The target is an archaeal ArsR family transcriptional regulator.

Target sequence: MSIEIDDDIIRKISELFLHSDAIKLLIALYGKEMALVSVAEEIAGKYAISILVKLKLARLYKVNRTIVIALTDKGRNISRAVWEIYSMWKGVKHATQAT

Starting antibody Fv, with its heavy (HC) and light (LC) chains each numbered sequentially: VH: EVQLQQSGPELVKPGASVKMSCKASGYTSTGYYTHWVKQKPGQGLEWIGYIDPYYGSTKYNEKFKGKATLTSDKSSSTAYMELSSLTSEDSAVYYCARDGSDEYWGQGTLVTVSA VL: DIVMTQSPATLSVTPGDRVSLSCRASQSDVYFLHWYRQKSHESPRLLIKYMITQVSGIPSRFSGSGSGSDFTLSINSVEPEDVGVYYCQNFFEGILTFGSGTKLEIK

Structure prediction before any mutation:
Amino acid sequence: MSIEIDDDIIRKISELFLHSDAIKLLIALYGKEMALVSVAEEIAGKYAISILVKLKLARLYKVNRTIVIALTDKGRNISRAVWEIYSMWKGVKHATQAT
Amino acid sequence: EVQLQQSGPELVKPGASVKMSCKASGYTSTGYYTHWVKQKPGQGLEWIGYIDPYYGSTKYNEKFKGKATLTSDKSSSTAYMELSSLTSEDSAVYYCARDGSDEYWGQGTLVTVSA
Amino acid sequence: DIVMTQSPATLSVTPGDRVSLSCRASQSDVYFLHWYRQKSHESPRLLIKYMITQVSGIPSRFSGSGSGSDFTLSINSVEPEDVGVYYCQNFFEGILTFGSGTKLEIK
């Protein structure tokens, strides 16, 4: 099994991690089915929302008289990974002591 | 309360450059981008570009590449725009605006290019 | 390039009228659609964000509707203070695009 690193995927990862507001929003949406777009905007601003949509990690939906944001399948998987990175950095004992 | 205070009006000659400022007060400019917008007299709004005040990264409308240069000074919470090689087509009011949960606009800077 | 088309260019009305201002985007599936009013000698003021969401402090007579690429700003009962130019704006991948504006006048 060969490991080939796709430069286009690396560029997407880099684009995501250059935007701390987008990372904050991913963490905030982790584990949620959906959230009001107004709440997401209060958390991280509209630029963060647009980055997640551009990278196809989230989508916007009109539901009745409201606009909501929800993570895509890829967005949920990446948000979980980002949450674990955040937890390791914060010093969660279980993540840092795995051997 | 957030306020964006822009520098005063400029009267300049063709071919010169002008640098204007947009200072945020009452709330830090961290976390959200500063946009610049042009409005010629009696005309509509035209987006110039934005600057990320934390990283200093910019994005420009293609029409303004080479015309406008956006910079920022985090220590003073001030964004700057420099317009170069001025012509009469650059005579306009220039607004700064900060995006976020609420959007805030400066009062505008009038630039008049006259021989 | 994204183009935002507004119509009509000018709308002359009587106080109390119900009016509708149109905005059409050249792209589909637009969600970052915002409406502004600019009164004479003032900076633009945000009225509606994300197609339909009223901004806090904006009179309830203003409402947004539409989806996809066609959007409407409605004023249920126009008041004299509503005179100004109304702009729609699209935000896409960091780029802001304004419509040409609709000037609202009182007869």

All structures, and all judgements of whether a replacement helps, harms or preserves binding, are computed rather than measured.

## Variant 1: LC position 50

LC p.Tyr50Ile makes predicted binding much weaker. In the starting design, this CDR-L2 tyrosine rests against target Val37 and Glu41; with isoleucine, the antibody cannot be placed reliably on the target. The shorter, branched side chain probably cannot cover the same surface as the ring. The starting design remains the current lead.

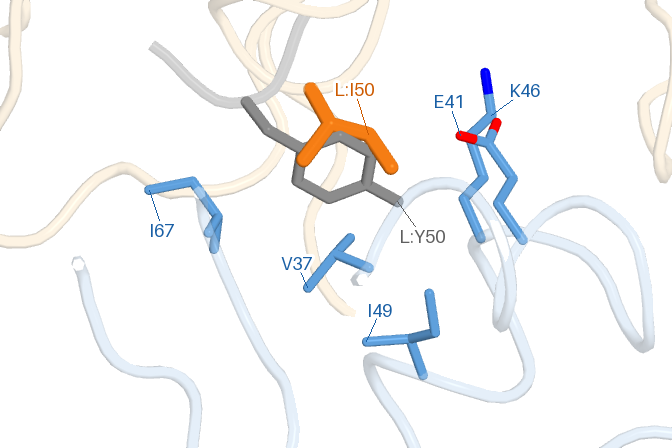
LC p.Tyr50Ile, with the old side chain in gray, the new one in orange and target residues, including Val37 and Glu41, in blue. Here and below, any dashes link polar atoms that lie close in one sampled model; the text follows the consensus of the predictions, so the two can differ.

## Variant 2: HC position 54

Think of HC p.Tyr54Lys as a predicted upgrade to binding. Neither tyrosine nor lysine makes a consistent target contact from this CDR-H2 position, so the contacts do not explain the gain. The variant becomes the current lead.

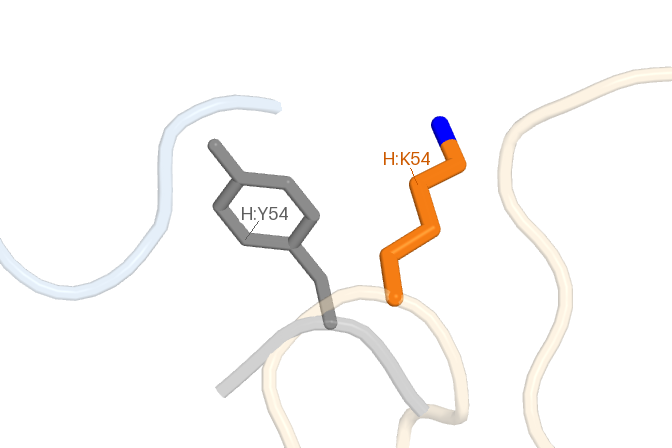
HC p.Tyr54Lys, with no target residue near enough to be drawn.

## Variant 3: LC position 91

What LC p.Phe91Trp does to modelled binding is weaken it sharply. The CDR-L3 phenylalanine lies against target Tyr47 and Ser50, whereas tryptophan yields no dependable bound structure. Its larger ring system may not fit against this helical surface. Phenylalanine is retained.

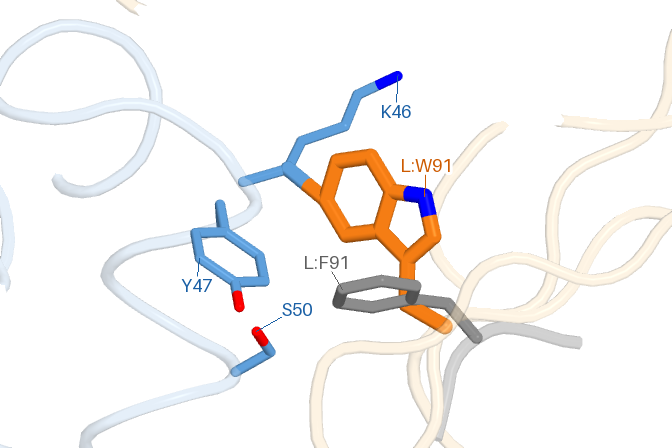
LC p.Phe91Trp beside target Lys46, Tyr47 and Ser50.

## Variant 4: HC position 35

HC p.His35Tyr makes essentially no difference to computed binding. The CDR-H1 histidine has no persistent target contact in the current lead, and tyrosine only grazes target Lys46. Salt bridges appear between HC Lys54 and target Asp21 and between HC Glu103 and target Lys46, but without evident net benefit. The replacement is not carried forward.

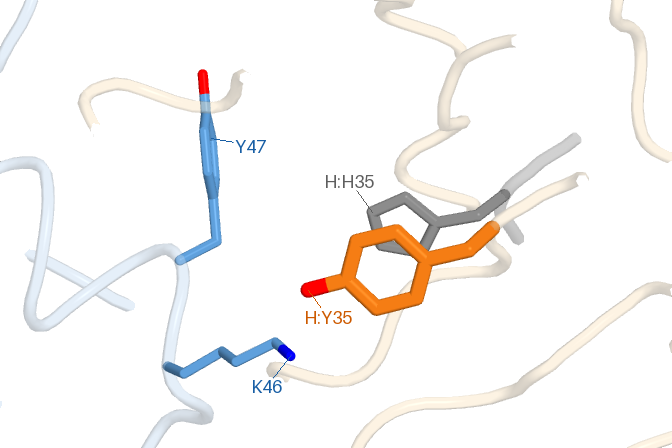
HC p.His35Tyr near target Lys46 and Tyr47.

## Variant 5: LC positions 53 and 92

LC p.Thr53Glu with LC p.Phe92Leu amounts to a major predicted downgrade to binding. Neither original residue, in CDR-L2 and CDR-L3 respectively, steadily touches the target, yet the variant has no convincing binding mode. The contacts offer no explanation, and the individual effects cannot be separated here. Both replacements are dropped.

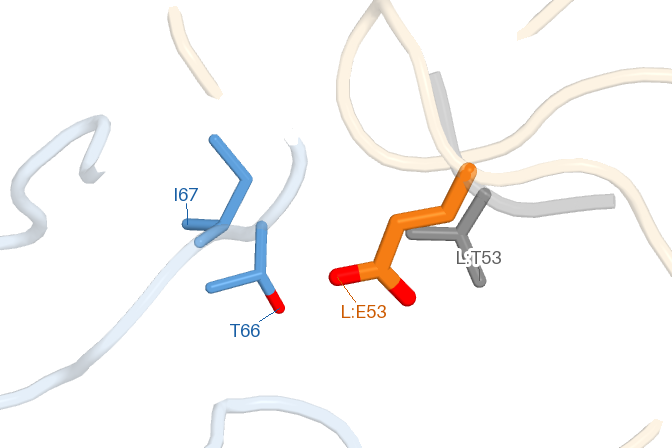
LC p.Thr53Glu near target Thr66 and Ile67.

## Variant 6: LC position 32

The expected effect of LC p.Phe32Leu is to weaken binding greatly. The CDR-L1 phenylalanine spans target Lys46, Ile49 and Ser50 on a helix and Leu60 on a strand. With leucine, the arrangement of the complex becomes uncertain, suggesting that hydrophobicity cannot substitute for the breadth of the ring. The current lead is unchanged.

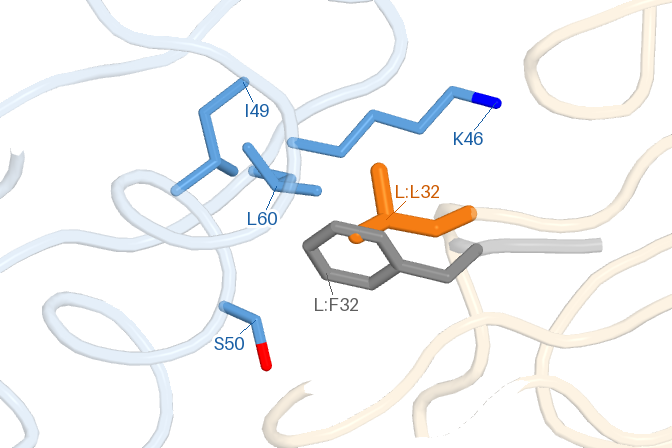
LC p.Phe32Leu among target Lys46, Ile49, Ser50 and Leu60.

## Variant 7: LC positions 32 and 52

Together, LC p.Phe32Ser and LC p.Ile52Leu make predicted binding far weaker. In the current lead, LC Phe32 covers the patch around target Ile49 and Leu60, while LC Ile52, in CDR-L2, meets target Lys62, Arg65, Thr66 and Ile67. No reliable complex emerges for the variant. A small, polar serine plausibly leaves the patch uncovered, although the altered branching of leucine may also contribute. Neither is kept.

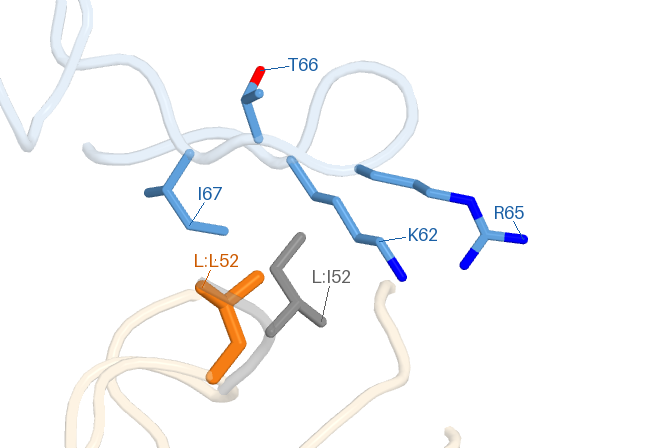
LC p.Ile52Leu beside target Lys62, Arg65, Thr66 and Ile67.

## Variant 8: LC positions 32 and 52

Think of LC p.Phe32Val with LC p.Ile52Val as a steep downgrade to modelled binding. The same contacts are at stake, and again the antibody finds no well-defined placement. Both positions stay hydrophobic but shrink, which points to lost packing volume without showing where it matters more. The pair is set aside.

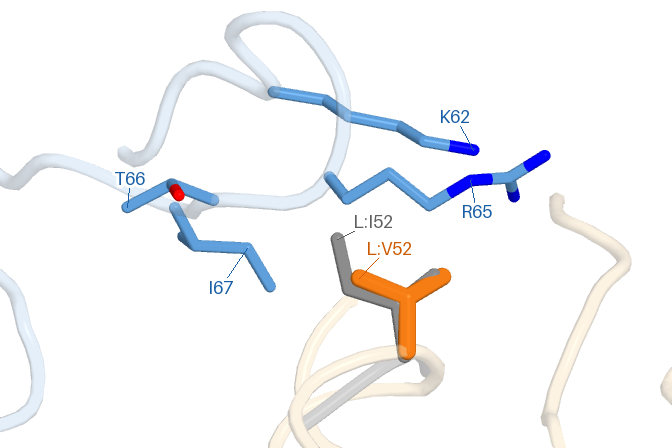
LC p.Ile52Val beside target Lys62, Arg65, Thr66 and Ile67.

## Variant 9: HC position 33

What HC p.Tyr33Trp does to computed binding is weaken it severely. The CDR-H1 tyrosine sits against target Tyr47, while the tryptophan variant gives no trustworthy bound geometry. The bulkier indole may disturb a close fit between the aromatic rings. Tyrosine stays.

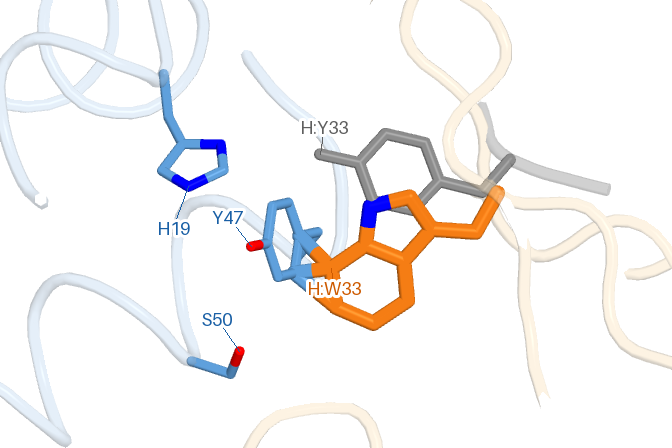
HC p.Tyr33Trp near target His19, Tyr47 and Ser50.

## Variant 10: LC positions 52 and 53

LC p.Ile52Val with LC p.Thr53Glu makes predicted binding weaker. Valine keeps the contacts of isoleucine with target Arg65 and Ile67 but loses those with Lys62 and Thr66. Glutamate, replacing an unengaged threonine, leans on target Thr66 and hydrogen-bonds to the backbone of target Ile67. These additions may fail to offset the reduced packing, though either replacement could carry the cost. Neither is adopted.

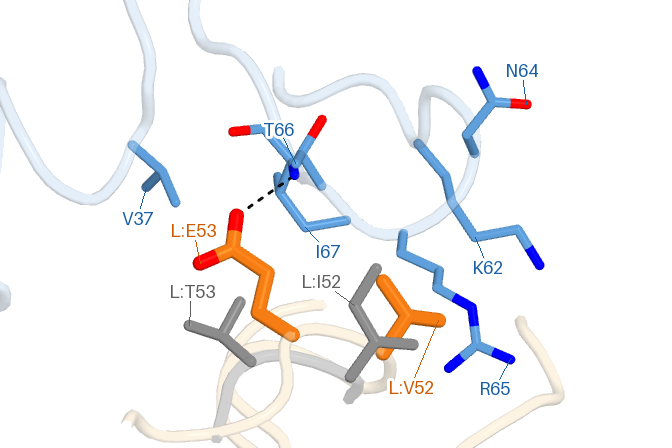
LC p.Ile52Val and LC p.Thr53Glu with target residues including Lys62, Arg65, Thr66 and Ile67.

## Variant 11: HC position 101 and LC position 93

HC p.Ser101Lys with LC p.Glu93Asp represents a computed upgrade to binding. In CDR-H3, serine merely touches target Glu42, whereas lysine forms a salt bridge with it. In CDR-L3, aspartate preserves the packing of glutamate against target Lys54 and adds a salt bridge to it and a backbone hydrogen bond to target Ser50, despite lying near the like charge of target Glu15.

Elsewhere, HC Glu103 pairs with target Lys46, and LC Phe92 settles against target Val53 and Lys54. Better charge pairing is a plausible cause, but neither replacement can be credited alone. Both enter the current lead.

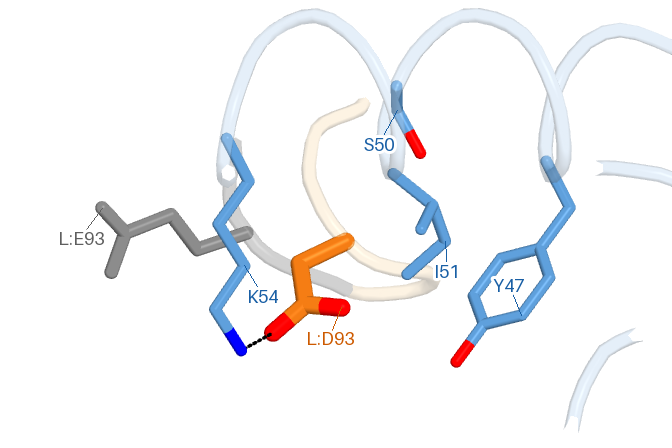
LC p.Glu93Asp near target Tyr47, Ser50, Ile51 and Lys54.

## Variant 12: LC position 92

The predicted effect of LC p.Phe92Lys is to weaken binding greatly. Phenylalanine now lies across target Ser50, Val53 and Lys54, while lysine only brushes Ser50. Lost packing is the likely cost, perhaps compounded by a positive charge near target Lys54. A new salt bridge between HC Asp99 and target Lys46 does not compensate, and the variant is discarded.

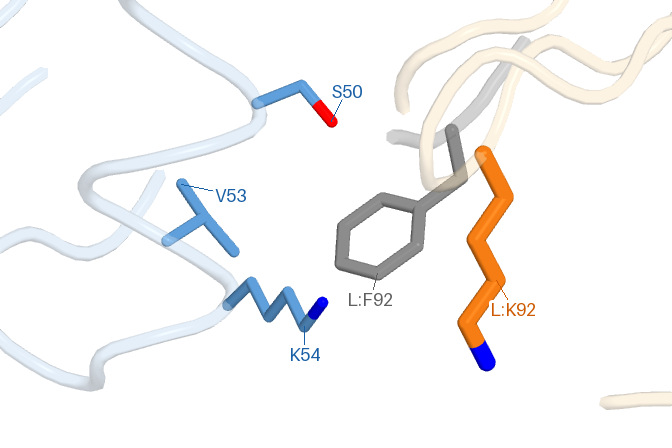
LC p.Phe92Lys beside target Ser50, Val53 and Lys54.

## Variant 13: LC position 92

LC p.Phe92Leu makes modelled binding much weaker. Leucine gives up target Val53 and Lys54 and scarcely reaches Ser50, and LC Met51 loses contact with target Ile67. Because an uncharged side chain also fares poorly, loss of the ring explains this position better than repulsion does. The same replacement may therefore have contributed to the outcome of variant 5. Phenylalanine is kept.

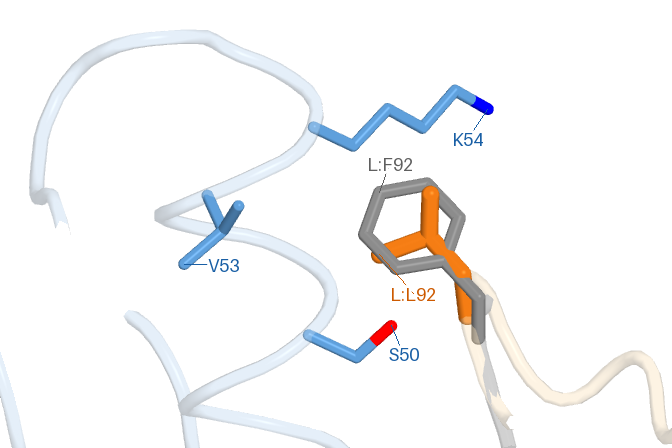
LC p.Phe92Leu beside target Ser50, Val53 and Lys54.

## Variant 14: LC position 32

Think of LC p.Phe32Leu, now made in the updated lead, as a large predicted downgrade to binding. Leucine still meets target Ile49, Ser50 and Leu60 but, unlike phenylalanine, misses Val53. LC Phe92 also loses target Val53, HC Tyr50 its hydrogen bond to target Tyr47, and HC Glu103 its salt bridge to target Lys46, although LC Phe91 gains contact with target Ser50. The ring thus appears to help seat both chains, and it remains in the current lead.

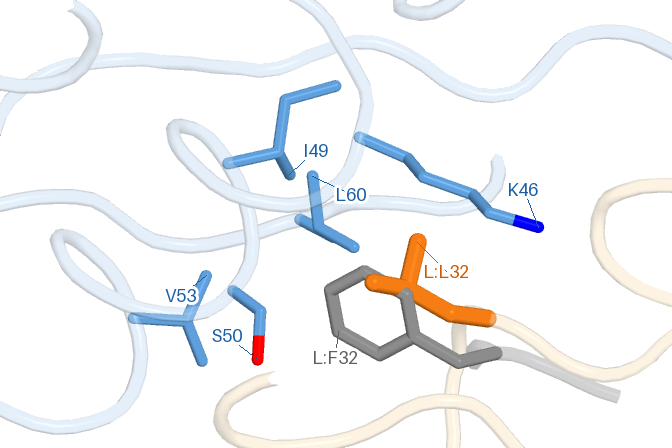
LC p.Phe32Leu among target Lys46, Ile49, Ser50, Val53 and Leu60.

## Variant 15: HC position 52

What HC p.Asp52Asn does to computed binding is strengthen it. Neither residue consistently contacts the target from this CDR-H2 position, so removing the charge presumably acts indirectly. Target Tyr47 now hydrogen-bonds to HC His35 and HC Asp99 instead of HC Tyr50, and HC Asp99 takes over the salt bridge to target Lys46 from HC Glu103. This reorganized network may account for the gain. The variant becomes the current lead.

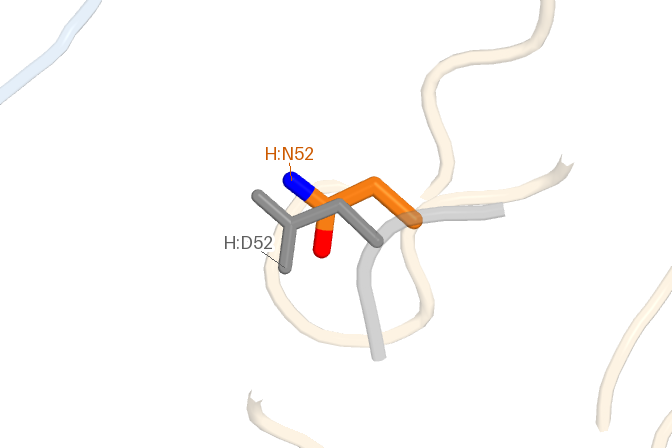
HC p.Asp52Asn, with no target residue close enough to appear.

## Variant 16: LC position 94

LC p.Gly94Pro makes expected binding far weaker. The CDR-L3 glycine lightly touches target Tyr47, whereas proline grazes target Lys54. LC Asp93 shifts its packing from target Lys54 to Ile51, and HC Asp99 loses its salt bridge to target Lys46 and its hydrogen bond to target Tyr47. HC Glu103 pairs with that lysine instead, and HC Tyr50 rests against that tyrosine. Proline may deny the loop a backbone conformation that glycine allows. Glycine is retained.

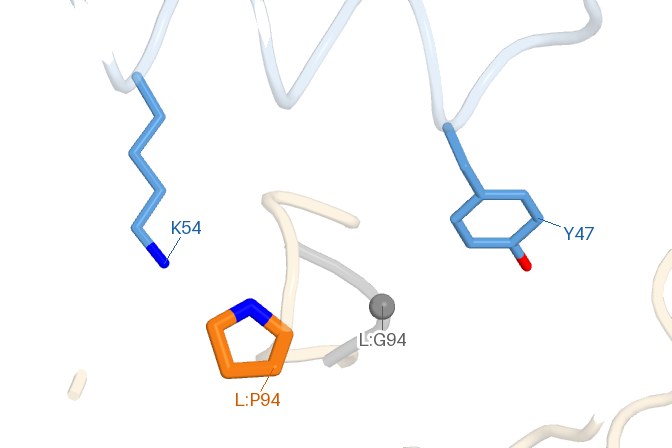
LC p.Gly94Pro near target Tyr47 and Lys54.

## Variant 17: LC positions 31 and 32

LC p.Tyr31Leu with LC p.Phe32Tyr amounts to a severe downgrade to predicted binding. LC Tyr31 lies against target Leu60 and Tyr61 and hydrogen-bonds to the Leu60 backbone, while LC Phe32 covers target Ile49, Ser50, Val53 and Leu60. The variant cannot be positioned with confidence. A leucine side chain cannot supply that hydrogen bond, and tyrosine brings a hydroxyl to a largely nonpolar patch, so either could be responsible. Neither is carried forward.

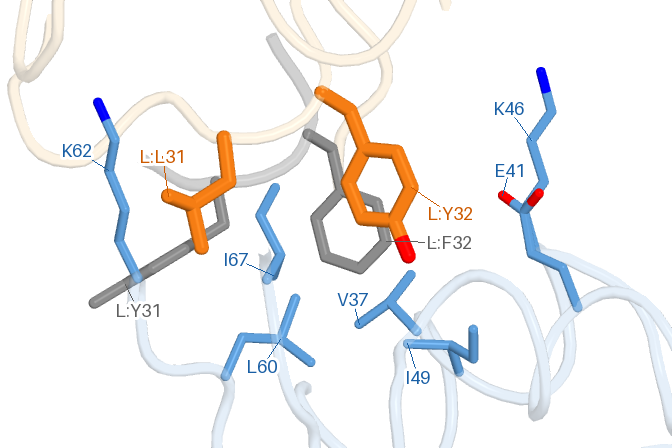
LC p.Tyr31Leu and LC p.Phe32Tyr with target residues including Lys46, Ile49, Leu60 and Lys62.

## The resulting design

The best design overall is variant 15, which carries HC p.Asp52Asn, HC p.Tyr54Lys, HC p.Ser101Lys and LC p.Glu93Asp. It is predicted to bind far better than the starting design, and its interface is modelled with moderate confidence.

Its sequence: VH: EVQLQQSGPELVKPGASVKMSCKASGYTSTGYYTHWVKQKPGQGLEWIGYINPKYGSTKYNEKFKGKATLTSDKSSSTAYMELSSLTSEDSAVYYCARDGKDEYWGQGTLVTVSA VL: DIVMTQSPATLSVTPGDRVSLSCRASQSDVYFLHWYRQKSHESPRLLIKYMITQVSGIPSRFSGSGSGSDFTLSINSVEPEDVGVYYCQNFFDGILTFGSGTKLEIK

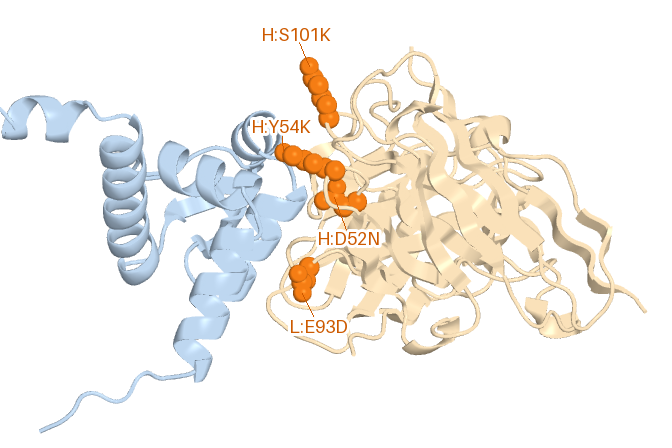
The whole final complex, with the target in pale blue, the binder in pale orange and the side chains that differ from the start as orange spheres.

The predictions favor a binder that presents closely fitted aromatic side chains to this target. LC Phe32 spans the patch around target Ile49, Val53 and Leu60, LC Phe92 covers target Val53 and Lys54, and LC Tyr50 meets target Val37 and Glu41, while LC Phe91 and HC Tyr33 engage target Tyr47. LC Tyr31 and LC Ile52 extend the interface along the target's strands, although neither is tested alone.

Around this core, the favored design matches the target's charges: HC Lys101 with target Glu42, LC Asp93 with target Lys54, HC Asp99 with target Lys46, and the framework residue LC Lys49 with target Glu41. HC His35 and HC Tyr55 add hydrogen bonds to target Tyr47 and Ser20, respectively. HC Asn52 and HC Lys54 are also preferred, despite making no steady target contact in this design.

The predictions argue against exchanging the rings at LC 32, 50 and 92 for non-aromatic side chains, enlarging HC Tyr33 or LC Phe91 to tryptophan, and stiffening LC Gly94 with proline. They favor keeping the size and shape of the aromatic core while adjusting the polar and charged residues around it.